Sequence variants of a minibinder against a phosphotyrosine protein phosphatase I domain-containing protein

The target was a phosphotyrosine protein phosphatase I domain-containing protein from Oceanospirillales.

Target sequence: MTYEEMTMTDPQPLKLLFICRHNAVRSQVAEVLANNISHGKVRAYSAGADVQPVPDYIQQWAAQFDTQNEPLSSTPMQQFENEQFNMVITLCDKSHQALPEISSDHDHIRWDFHHPDDAESLKHLEIELAERLRLMFLAKGIIR

Starting binder sequence: PSDLERLIEAAKEVAKYMLRHDEEMLSKLYDVLLQGYGLPSNERNRRIFIREMKKFVRELERERAQQ

Structure prediction before any mutation:
């Protein structure tokens, strides 16, 4: 935890939870980007309703970011049932994944993103998620 | 002030730090701010928002060009 340790006297980071069906691609990308863009102001996690392993191409994609030397792993959303998050963001169409089981004291936000099929669509997902995250973080005063 | 007016004022602060100010980005900003307030989208208000933000962005660009 290299970036968090330098700010011991700062306010605690905003806790975010990203959810998609499998927690293999979209929510993993969102988690990595949110942690990277926020420079310690956000602590992001991800989970899935029906977990599947994180594919190798996502692990390789993640290597370009500081993931604290931990490989990505998929997490069942039940693991977070007893935790509180400042925001919970679902990345799948509501009609396919109704996820009312996660406790959120505040915002439950729906962002619809398409599952990537190839390297080009993964690149588009990265760009679109990064833009959405940056706008939200700017709007909440998290970054400048 | 109306909800839309408050939204526009909040958006002006955000716009100072945005990397792009084209219509697509302004439309995305509108959505992000509405979600933060829990408000439904309204296409008439989106167009008003974008129009007013374009006026602000032109002012912002002029100020920055003078610096």
């Amino acid at each position: 935890m290299t970036y968090e340790e330098m700010t011991m006297t700062d306010p605690q980071p905003l806790k975010l939870l990203f959810i998609c069906r499998h927690n293999a691609v979209r929510s993993q990308v969102a988690e990595v980007l949110a942690n990277n863009i926020s420079h310690g102001k956000v602590r992001a996690y991800s989970a899935g309703a029906d977990v599947q392993p994180v594919p190798d191409y996502i692990q390789q994609w993640a290597a370009q970011f500081d993931t604290q030397n931990e490989p990505l792993s998929s997490t069942p959303m039940q693991q977070f049932e007893n935790e509180q998050f400042n925001m919970v963001i679902t990345l799948c169409d509501k009609s396919h994944q109704a996820l009312p089981e996660i406790s959120s004291d505040h915002d439950h936000i729906r962002w619809d993103f398409h599952h990537p099929d190839d390297a080009e669509s993964l690149k588009h997902l990265e760009i679109e998620l990064a833009e959405r995250l940056r706008l939200m973080f700017l709007a909440k005063g998290i970054i400048r | 002030p109306s909800d839309l007016e408050r939204l526009i004022e909040a958006a002006k602060e955000v716009a100072k730090y945005m990397l792009r100010h084209d219509e697509e980005m302004l439309s995305k900003l509108y959505d992000v701010l509405l979600q933060g307030y829990g408000l439904p989208s309204n296409e008439r208000n989106r167009r008003i928002f974008i129009r007013e933000m374009k006026k602000f962005v032109r002012e912002l660009e002029r100020e920055r060009a003078q610096q």

All structures and effects on binding described here were predicted by a model, and none was measured.

The first mutant, V32→W in binder helix 2, greatly underperformed the starting design in silico. Valine had rested against target L135 and M136, whereas with tryptophan the binder could not be placed reliably. The indole was probably too large for the space, and the starting design remained the current lead.

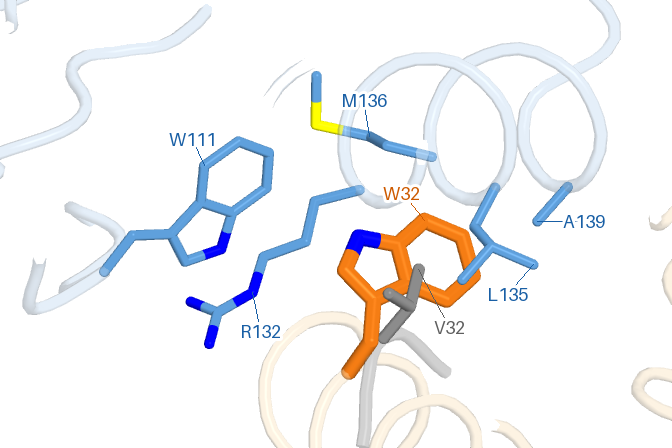
V32→W near target L135 and M136, with the old side chain gray, the new one orange and target residues blue. These views use one predicted model apiece and draw its polar contacts as dashes; some don't hold up in repeat predictions, and the text doesn't count them.

Combining L19→E with K28→L made binding more likely, by the model. Binder K28 had formed a salt bridge with target E128. Leucine instead lay against target E131, R132 and L135, and neighboring binder L29 gained contact with L135. Loop position 19 went from grazing target R134 to having no stable partner. The wider nonpolar contact at 28 was the likelier cause, although neither mutation was tested alone. Both were carried forward.

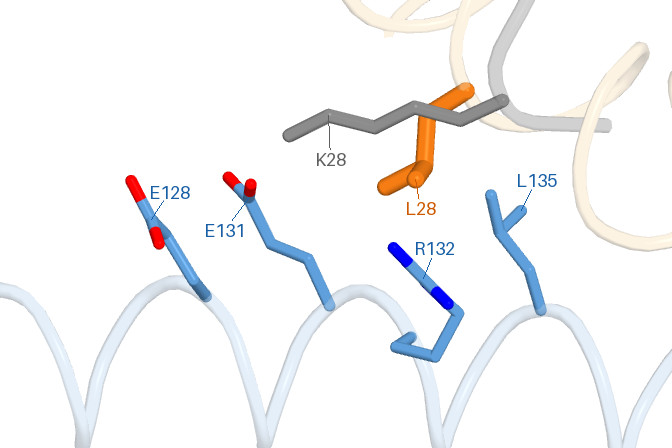
K28→L with target E128, E131, R132 and L135.

A mutant carrying R20→N and L28→R was far less likely to bind than the current lead, by the model, and had no dependable pose. It removed both the arginine paired with target E131 and the leucine beside target L135, and either loss could have been responsible.

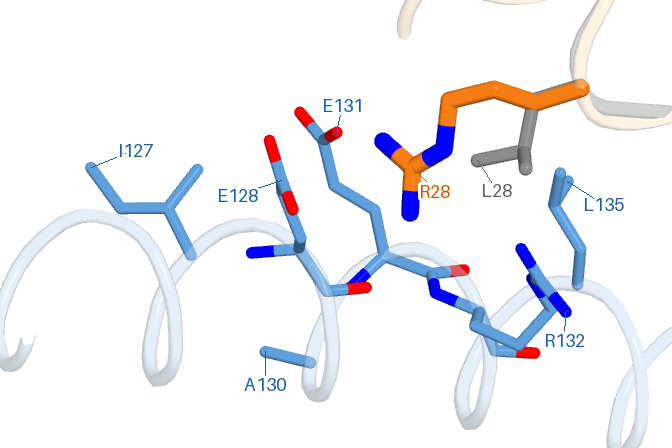
L28→R overlaid on the earlier pose, near target E131, R132 and L135.

Y17→Q together with Q35→W underperformed in silico. In binder helix 1, glutamine at 17 kept the tyrosine's contact with target L138 but not with R144. Tryptophan at 35 still touched target I109 but lacked the hydrogen bonds that Q35 had made to W111 and the backbone of R110. The binder shifted, perhaps because these contacts had helped to position it.

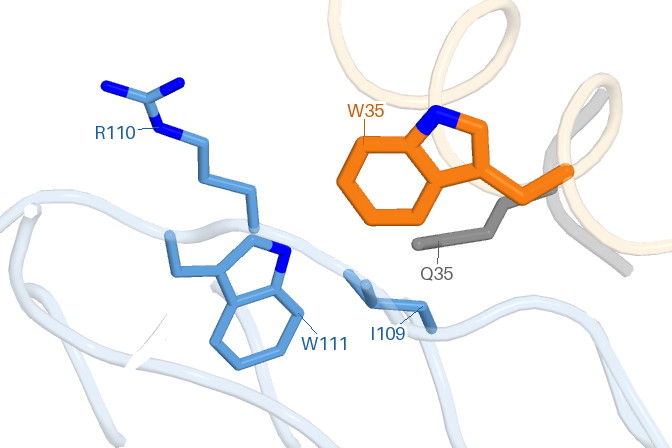
Q35→W with target I109, R110 and W111, the old binder overlaid on the new pose.

With E24→R and M53→L, the binder underperformed the current lead by a wide margin in silico. No reliable complex emerged, yet neither E24 in binder helix 2 nor M53 in helix 3 had touched the target consistently, so the contacts did not explain the result.

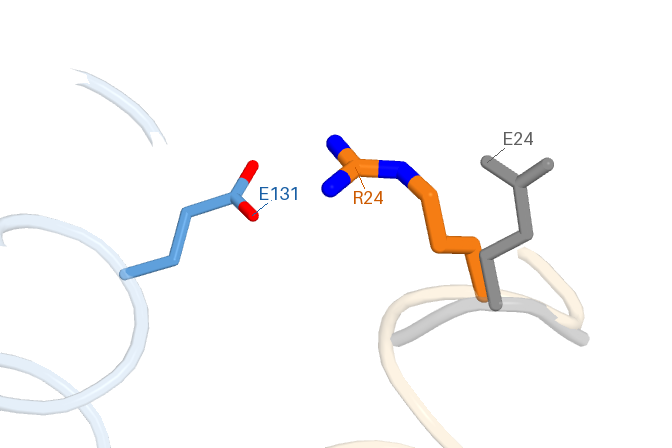
E24→R overlaid on the earlier pose, beside target E131.

The pair M25→Q and L28→D made binding much less likely, by the model. Both original side chains had lain against target E131 and L135, and the mutant found no settled placement. Polar groups presumably covered L135 poorly, and the aspartate may also have been repelled by target E128 and E131.

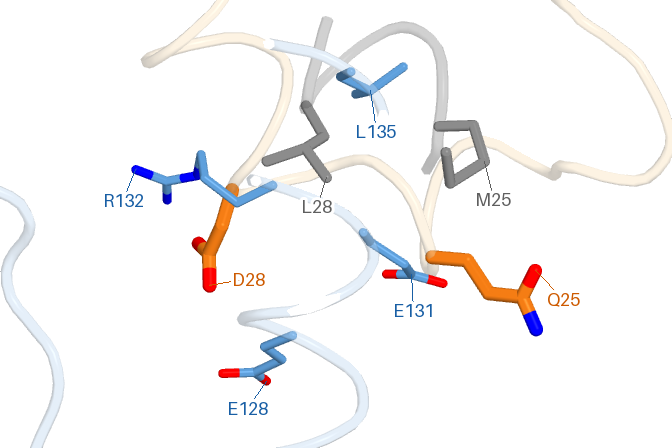
M25→Q and L28→D overlaid on the earlier pose, with target E128, E131, R132 and L135.

Next, Y17→F with L29→A strongly underperformed in silico. Binder Y17 had contacted target L138 and R144, and binder L29 had contacted L135, but the mutant's position was uncertain. The loss of the tyrosine hydroxyl could not be separated from the loss of nonpolar bulk at 29.

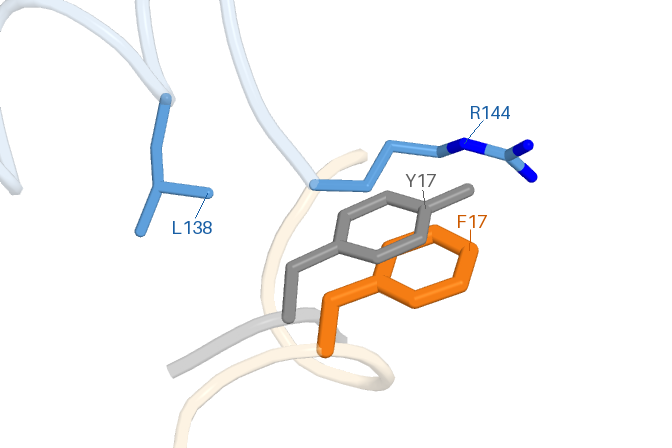
Y17→F overlaid on the earlier pose, with target L138 and R144.

E24→R with Q35→D greatly outperformed the current lead in silico. Binder R24 formed a salt bridge with target E131, where glutamate had lacked a steady partner. Aspartate at 35 kept the contact with target I109 and the hydrogen bond to W111, and exchanged the bond to the R110 backbone for a salt bridge with R132. Each new charge thus met an opposite one, which plausibly explained the gain, and both mutations were retained. The result also suggested that E24→R alone had not caused the earlier failure alongside M53→L.

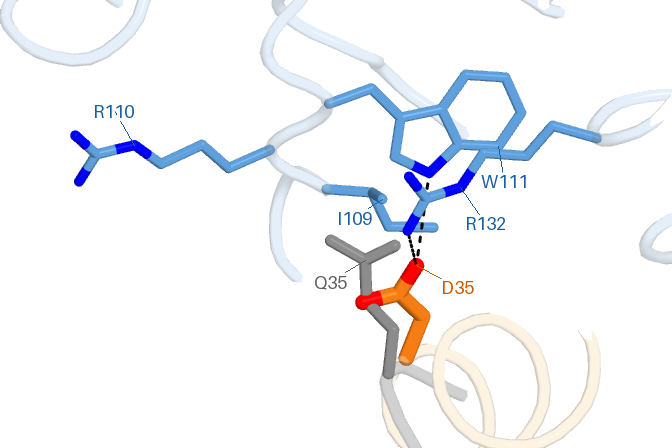
Q35→D with target I109, R110, W111 and R132.

Introducing Y17→D and D35→I left the design far less likely to bind, by the model. Position 17 still touched target L138 but lost its packing and hydrogen bond with R144. Isoleucine at 35 stayed against target I109 but could neither hydrogen-bond to W111 nor pair with R132. The remaining packing apparently could not make up for these polar interactions.

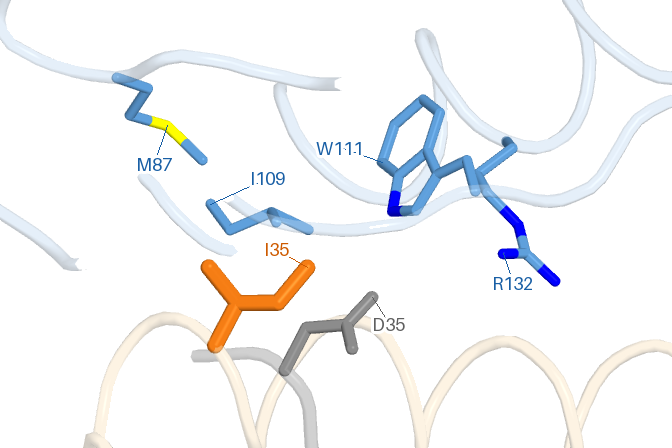
D35→I with target M87, I109, W111 and R132.

The single mutation E19→P performed on a par with the current lead in silico and was not adopted. Neither residue engaged the target steadily, and the binder loop seemed to tolerate proline's restricted backbone.

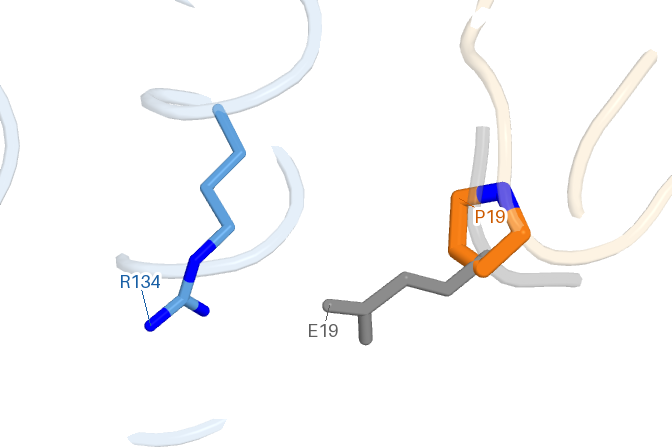
E19→P with target R134.

L28→V markedly underperformed in silico. Valine still reached target R132 and L135 but no longer E131, and binder D35 lost its salt bridge with R132. Because both side chains were nonpolar, this single change suggested that leucine's length and shape mattered, possibly along with its greater preference for helices.

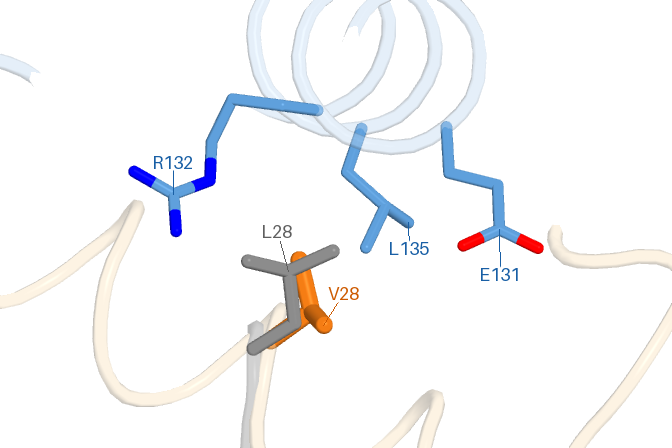
L28→V with target E131, R132 and L135.

The G36→L mutant was more likely to bind, by the model, and became the current lead. Glycine in binder helix 2 had only brushed target H106, whereas leucine settled against target M136 and K140, probably extending the nonpolar interface. The gain came despite the loss of the salt bridge between binder D35 and target R132.

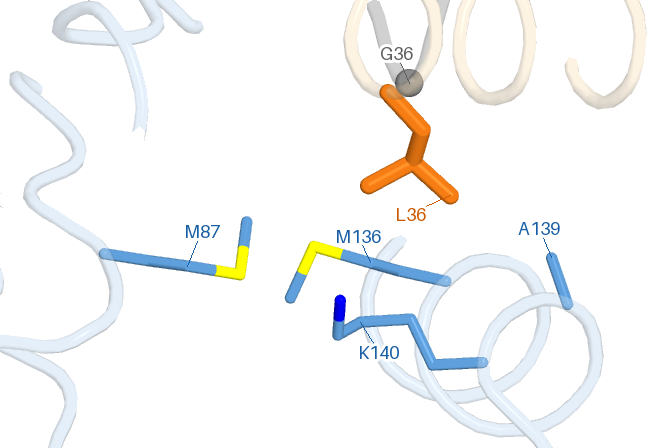
G36→L with target M87, M136, A139 and K140.

V14→R combined with R24→I underperformed the current lead in silico. Valine in binder helix 1 had touched target L138 and A139. Arginine kept the L138 contact and added a hydrogen bond to its backbone, but gave up A139. Isoleucine at 24 lost the salt bridge to target E131, and binder M25 also lost contact with that residue. The new hydrogen bond appeared insufficient to offset these losses.

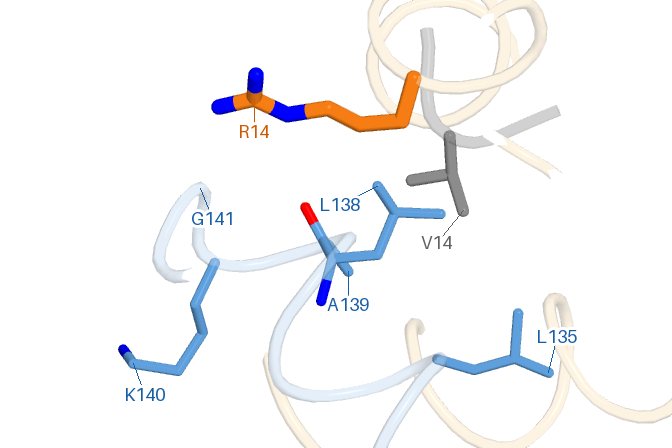
V14→R near target L135, L138 and A139.

By the model, Y17→I with L36→Y was much less likely to bind. Isoleucine retained target L138 but not R144, while tyrosine at 36 retained K140, lost M136 and made a backbone hydrogen bond to H106. Binder D35 gained a backbone hydrogen bond to target H106 and recovered its salt bridge with R132, but binder V14 and L29 lost contact with target L138 and L135, respectively. Here the added polar contacts seemed a poor exchange for the lost packing.

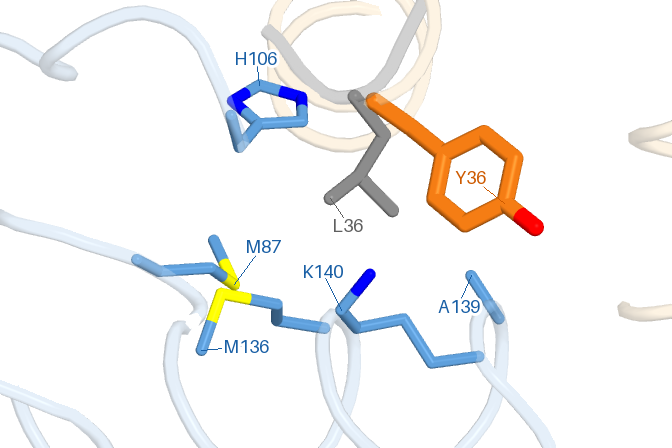
L36→Y near target H106, M136 and K140.

V32→R heavily underperformed in silico. Where valine had fitted against target L135 and M136, arginine yielded no trustworthy arrangement of the two chains. Together with the tryptophan result, this pointed to a tight nonpolar site with little room for a large side chain, whether aromatic or charged.

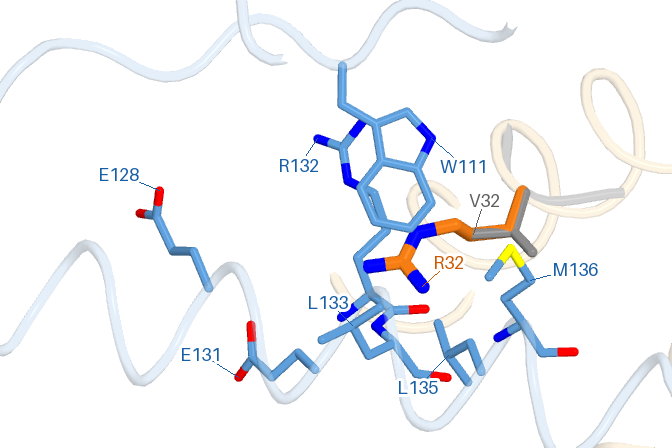
V32→R overlaid on the earlier pose, near target R132, L135 and M136.

The mutations R24→S and D35→R made binding far less likely, by the model. The binder adopted a different pose, with S24 hydrogen-bonded to target R132 in place of the salt bridge to E131. Position 35 left target I109 and W111 to pair with E4 and touch G141. A long, positive side chain may have been unwelcome near target R132, although the two mutations were not tested separately.

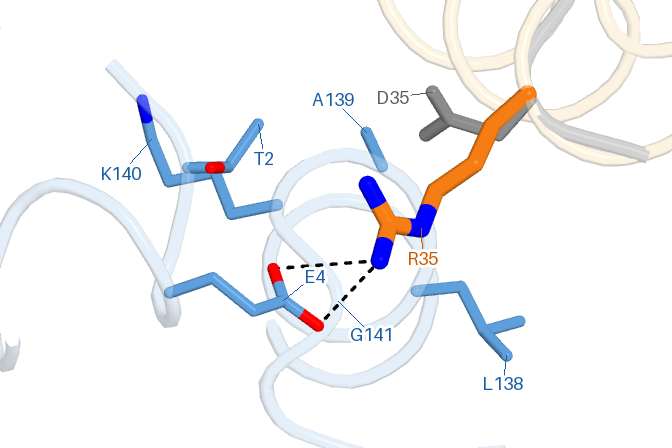
D35→R near target E4, K140 and G141, the old binder overlaid on the new pose.

The best design overall was the lead established by G36→L. It carried L19→E, E24→R, K28→L, Q35→D and G36→L, and it greatly outperformed the starting design in silico, with a confidently predicted interface.

Final binder sequence: PSDLERLIEAAKEVAKYMERHDERMLSLLYDVLLDLYGLPSNERNRRIFIREMKKFVRELERERAQQ

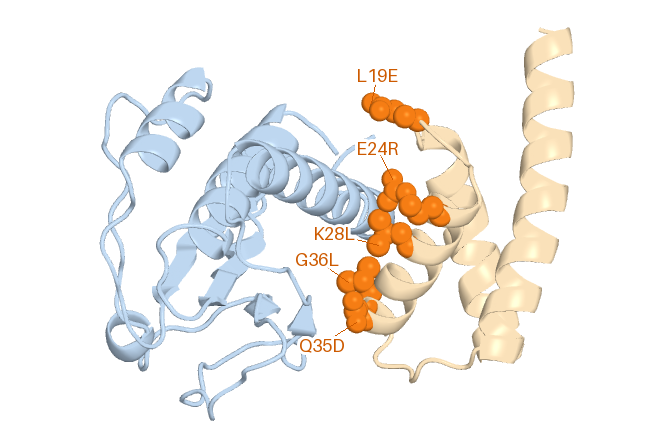
The final complex, with the target pale blue, the binder pale orange and side chains that differ from the start as orange spheres.

Overall, the predictions favored a nonpolar binder face covering the target's helical residues L135, M136, L138 and A139. Binder M18, M25, L28, L29 and V32 converged on L135, with leucine the best residue tried at 28 and compact valine the best at 32. Leucine at 36 extended this face to target M136 and K140. In helix 1, V14 covered target L138 and A139, while Y17 lay against L138 and hydrogen-bonded to R144. Every mutant replacing that tyrosine underperformed in silico, although each carried a second mutation.

Around this core, the model favored arginines at binder positions 20 and 24 facing target E131, and aspartate at 35 hydrogen-bonded to target W111, preferences that likewise rested on paired mutations. The salt bridge from D35 to target R132 appeared dispensable, and loop position 19 was tolerant. The predictions argued against large side chains at 32 and shorter or charged ones at 28 and, less directly, against polar or small replacements at 25 and 29 and residues at 35 that gave up the bond to W111.